# A minibinder for a Bacillota heme-degrading domain-containing protein

The target was a heme-degrading domain-containing protein from Bacillota, possibly one domain of a longer chain. Its site, formed mainly by helices and loops, combined aromatic and charged side chains with accessible backbone groups.

Target sequence: MDKHQVIQDEQKVVFNEFTHELGFKIAQRIIEKVKERQLKSVGVRILFDDLLVFQYLMDGKSEDNWLKRKEKTVLDSGHSSLYVFFHQEDYKDWLNDEQYAVCGGGFPIIINDEVRGVIGVSGLKHDEDHALLTETVREFI

Starting 64-residue minibinder: MSLEEIKERYKSMTPLDVERAVVAYFKENPNSEEAIAFVKSLGDDYVDHKIAIFQRAGLFKEIQ

All structures and binding effects described here were predicted computationally, and none is an experimental observation. Each design was made from the running best and compared with it.

## The fourth helix and the binder's loops

Design 1 combined V47N and K61R and ranked higher than the start. On the binder's fourth helix, V47 had rested against target L124. Asparagine kept that contact, reached target K125 and hydrogen-bonded to the L124 backbone, although binder D44 lost its salt bridge to target K40. Binder position 61 had no persistent partner before or after. Both changes were carried forward, their separate contributions unknown.

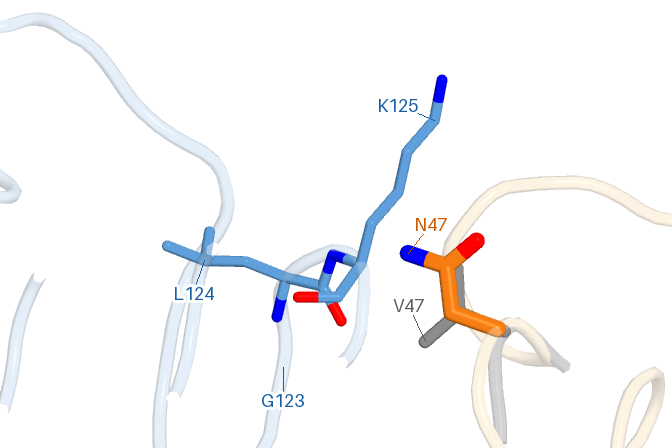
V47N beside target G123, L124 and K125, with the old side chain gray, the new one orange and target residues blue. Here and below, any dashes link polar atoms that lie close in one sampled model; the text follows the consensus of the predictions, so the two can differ.

Design 2, with S32D and F60P, was expected to enhance affinity. Neither new loop residue contacted the target steadily, and the contact of binder F60 with target L95 disappeared. However, binder N47 gained a hydrogen bond to the target G123 backbone, and binder R61 replaced I63 against target F85. Proline restricts the backbone and may have repositioned the binder's tail. Both changes were kept.

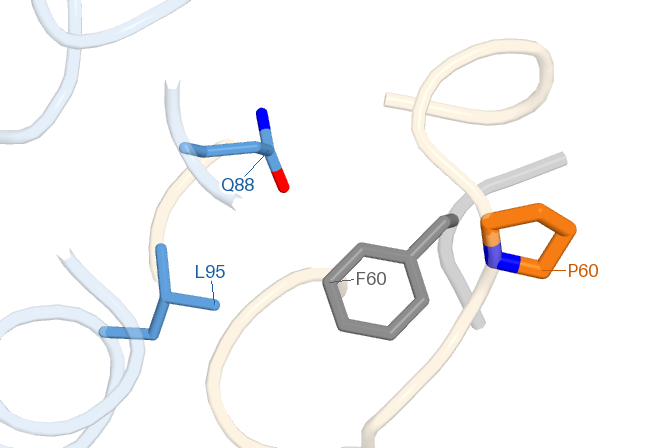
F60P with target Q88 and L95.

The single change I53M ranked higher, making design 3 the running best. Neither side chain engaged the target steadily, so any effect was probably indirect. Binder P15 and L16 gained contacts at target E63 and N65, while the hydrogen bonds from binder N47 to target L124 and from binder H49 to target W66 were lost.

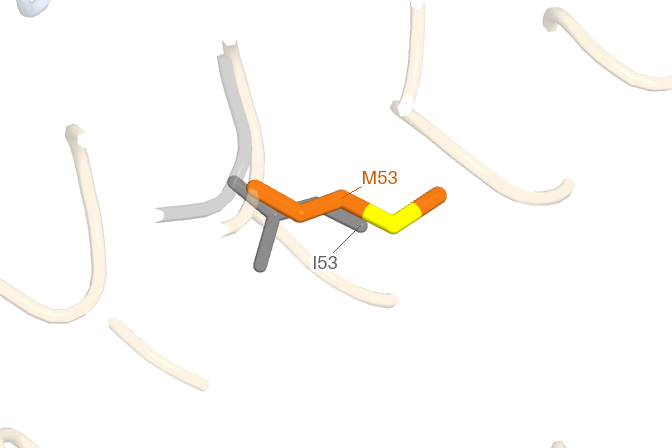
I53M, with no target residue near enough to be drawn.

Design 4 paired H49N with R61K and ranked lower. Binder N49 still lay against target W66 but lacked the histidine's hydrogen bond to target E63. Binder K61 retained target F85 and Q88 but lost F86, including a backbone hydrogen bond. Arginine's broad guanidinium group may suit that patch better, though either change could have been responsible. Neither was kept.

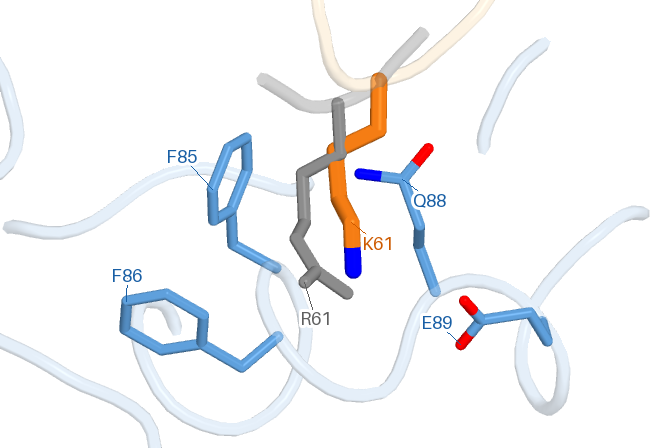
R61K with target F85, F86, Q88 and E89.

## Target W66 and the surrounding loops

In design 5, Q55G was expected to reduce affinity greatly. Binder Q55 had leaned on target L95 and hydrogen-bonded to the target V102 backbone. Glycine has no side chain to do either and tends to destabilize helices. The variant could not be placed reliably on the target, so these explanations remained inferences.

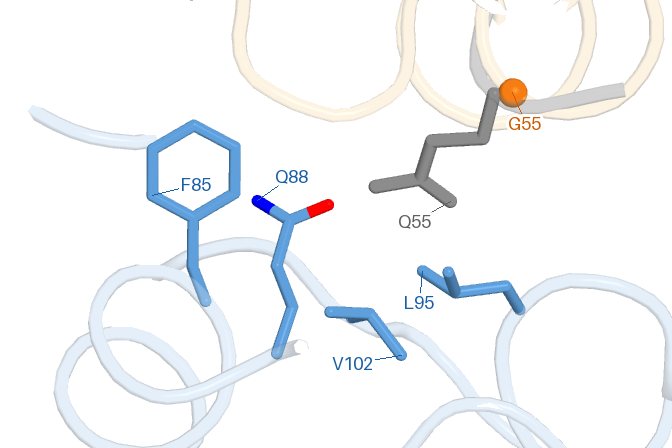
Q55G with target F85, Q88, L95 and V102.

With L16R and N47Y, design 6 ranked far lower. Binder Y47 stayed against target L124 and K125 but lacked the hydrogen bond to G123. Binder R16 exchanged leucine's contacts at target E63 and N65 for a salt bridge to E98, and binder E19 separated from target W66. The new charge pair apparently did not offset the losses.

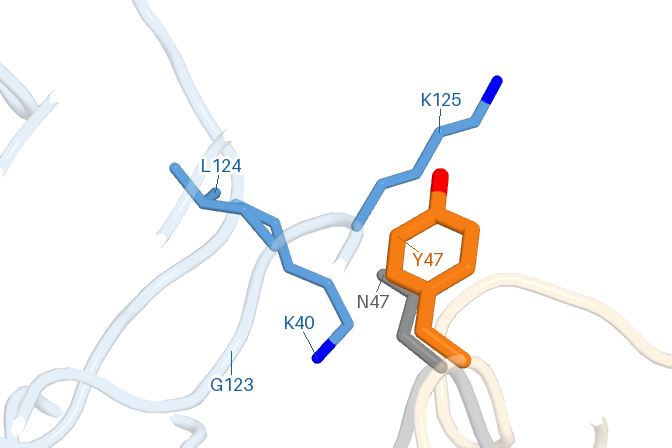
N47Y with target K40, G123, L124 and K125.

Design 7 carried only D48M, and a large reduction in affinity was expected. Binder D48 had formed a salt bridge with target K70 and a hydrogen bond with S122. Methionine touched target W66, K125 and H126 but made neither bond. Those polar interactions seemed to outweigh any repulsion between the aspartate and nearby target D129.

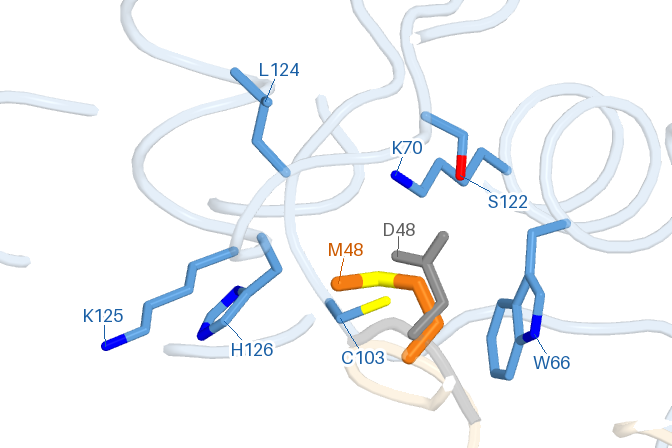
D48M among target W66, K70, S122, K125 and H126.

D45E and A52I together ranked far lower in design 8. Binder D45 had made a salt bridge with target K40, which the longer glutamate only grazed. Binder I52 met target W66 as alanine had, but binder E19 lost its hydrogen bond to that tryptophan. Crowding by isoleucine and loss of the charge pair were both plausible causes.

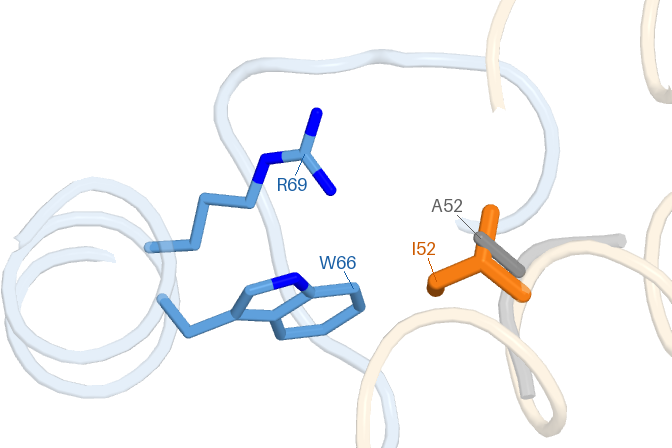
A52I with target W66 and R69.

Design 9 introduced E19Y and was expected to reduce affinity sharply. From the binder's second helix, E19 had lain against target W66, hydrogen-bonded to it and paired with target R69. Tyrosine removed the charge and added bulk, which probably disrupted this arrangement, although the variant's position on the target was uncertain.

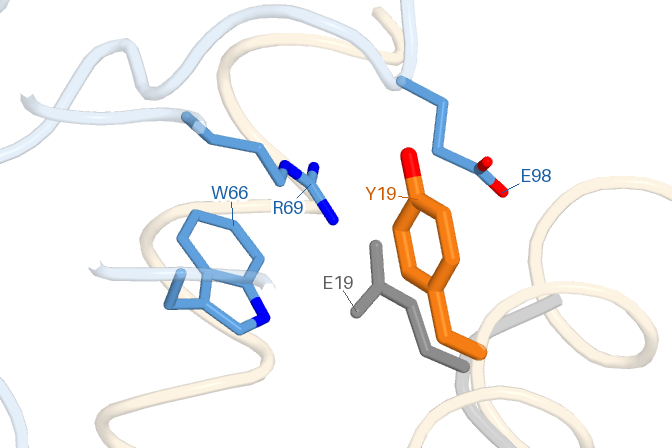
E19Y laid onto the earlier design's pose, with target W66, R69 and E98.

Design 10, containing L16K and D48G, ranked far below the running best. Binder G48 gave up the bonds to target K70 and S122 and scarcely reached W66. Binder K16 left target E63 and N65 to pair with E98, coming close to the like charge of target R69. The result fitted a need for aspartate at position 48 without isolating it.

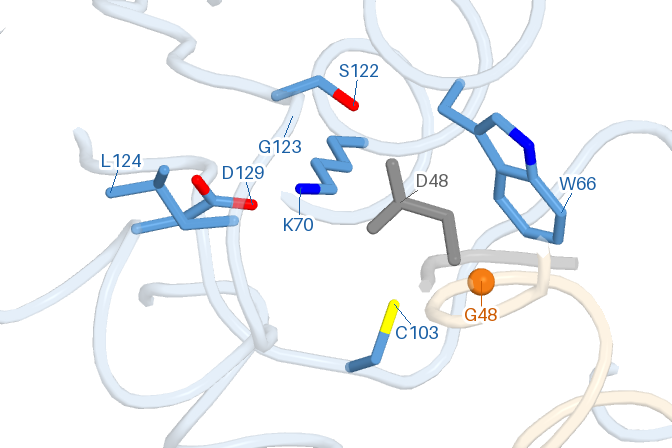
D48G with target W66, K70, S122 and D129.

For design 11, N47L was expected to reduce affinity substantially. No dependable model of the complex emerged. Leucine resembles asparagine in size, but its side chain cannot hydrogen-bond to the target G123 backbone. Together with the valine and tyrosine designs, this suggested that the amide mattered more than hydrophobic contact with target L124.

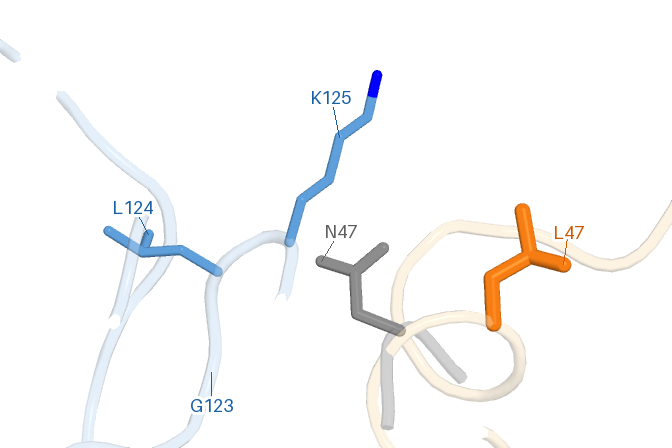
N47L laid onto the earlier design's pose, with target G123, L124 and K125.

Design 12 combined E19D with D44N and ranked lower. Binder D19 kept the negative charge but lost the salt bridge to target R69 and only brushed W66. Binder N44 touched target K40 as before. The shorter reach at position 19 was the likelier cause, though the changes were not separated.

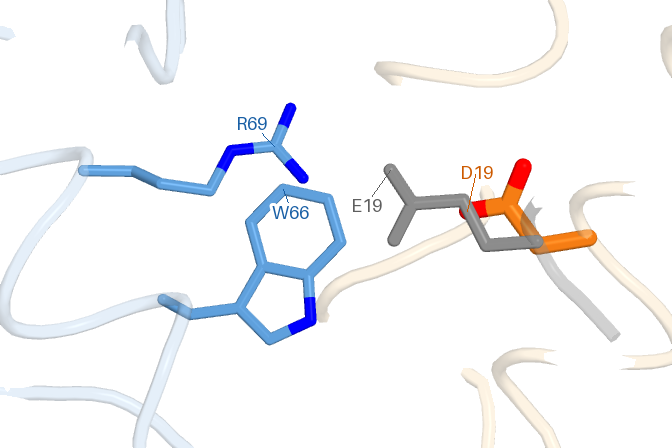
E19D with target W66 and R69.

P15Y and D48Y placed design 13 far lower in rank. Binder Y48 hydrogen-bonded to target K70, D129 and the backbone of G123 and L124, but lacked aspartate's salt bridge and its bond to target S122. Binder Y15 lost proline's contact with target E63, and binder L16 let go of target E63 and N65. A richer local network may therefore have been outweighed by the lost charge or the loosened second helix.

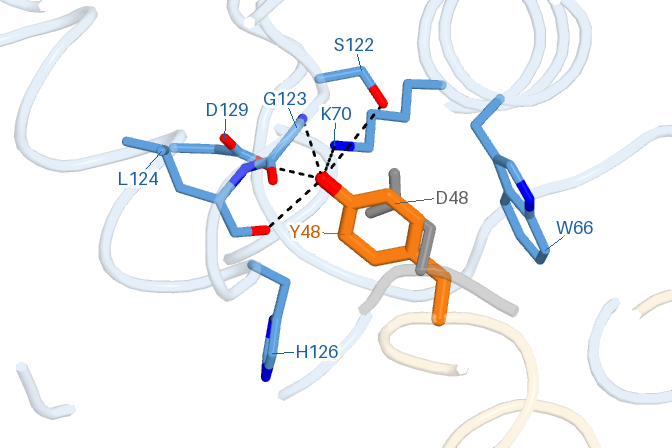
D48Y with target W66, K70, S122, G123, L124 and D129.

In design 14, L16Y and R56H were expected to reduce affinity markedly. Binder Y16 preserved leucine's contacts and added a hydrogen bond to target E98, while binder H56 bonded to target N96 as arginine had. Binder N47 lost touch with target K125, and binder Q64 lost a hydrogen bond to target Q88, but these differences did not readily explain so large a drop. Design 3 remained the running best.

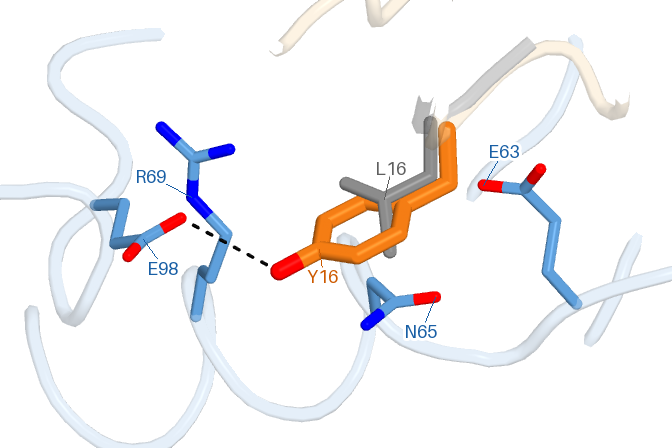
L16Y with target E63, N65, R69 and E98.

## The edges at target K40 and F85

Design 15, carrying D44S alone, ranked higher and became the running best. Serine contacted target K40 as aspartate had, and the salt bridge there had already been lost. Elsewhere, binder L16 and H49 shifted from target E63 to D64. Removing a charge beside binder D45 may have eased the loop, but the contacts gave no clear explanation.

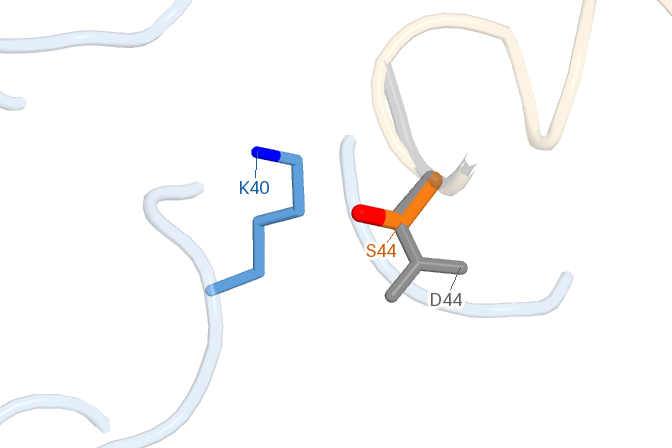
D44S beside target K40.

Design 16 combined H49S and R61S and was expected to reduce affinity greatly. Binder S49 hydrogen-bonded to target W66 but gave up histidine's packing there and its bond to target D64. Binder S61 no longer reached target F85, F86 or Q88, and binder Q64 left the same patch. Serine was plausibly too short at one or both positions, and neither change was kept.

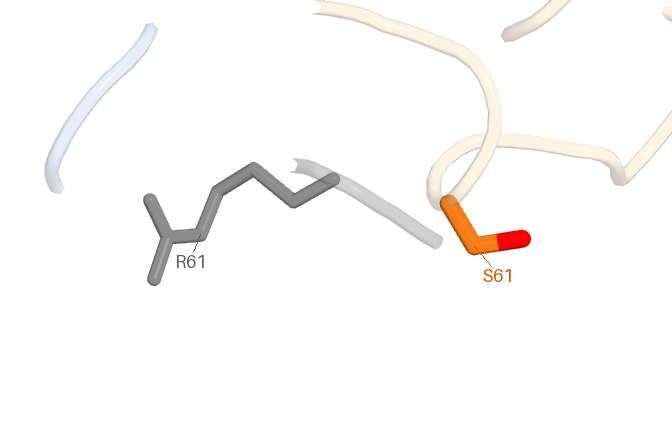
R61S, with the old binder laid onto the new pose and no target residue near enough to be drawn.

## The whole interface

Design 15 was the overall best, carrying S32D, D44S, V47N, I53M, F60P and K61R. It ranked far higher than the start, and its interface was predicted with confidence.

Final sequence: MSLEEIKERYKSMTPLDVERAVVAYFKENPNDEEAIAFVKSLGSDYNDHKIAMFQRAGLPREIQ

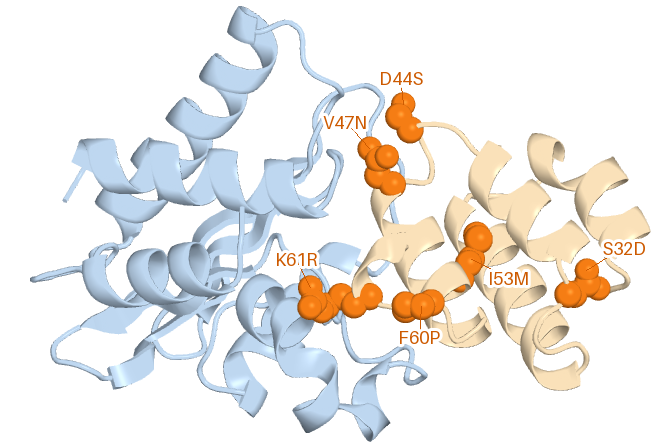
The final complex, with the target pale blue, the binder pale orange and side chains that differ from the start as orange spheres.

The predictions favored polar side chains of matched length and charge at the center of the interface: binder N47 and Q55 for the target backbone at G123 and V102, binder D48 for target K70 and S122, and binder E19 for target W66 and R69. Single changes supported each of these, and also favored M53 and S44 for less evident reasons.

Evidence from paired changes was weaker. It was consistent with keeping binder H49 and a small A52 against target W66, binder L16 beside target D64 and N65, binder D45 at target K40, and a long R61 at the target's F85 patch. The predictions disfavored replacing the central polar residues with hydrophobic or aromatic side chains or with glycine. Designs that shortened E19 or put a positive charge at binder position 16 also ranked lower, even when they gained new salt bridges.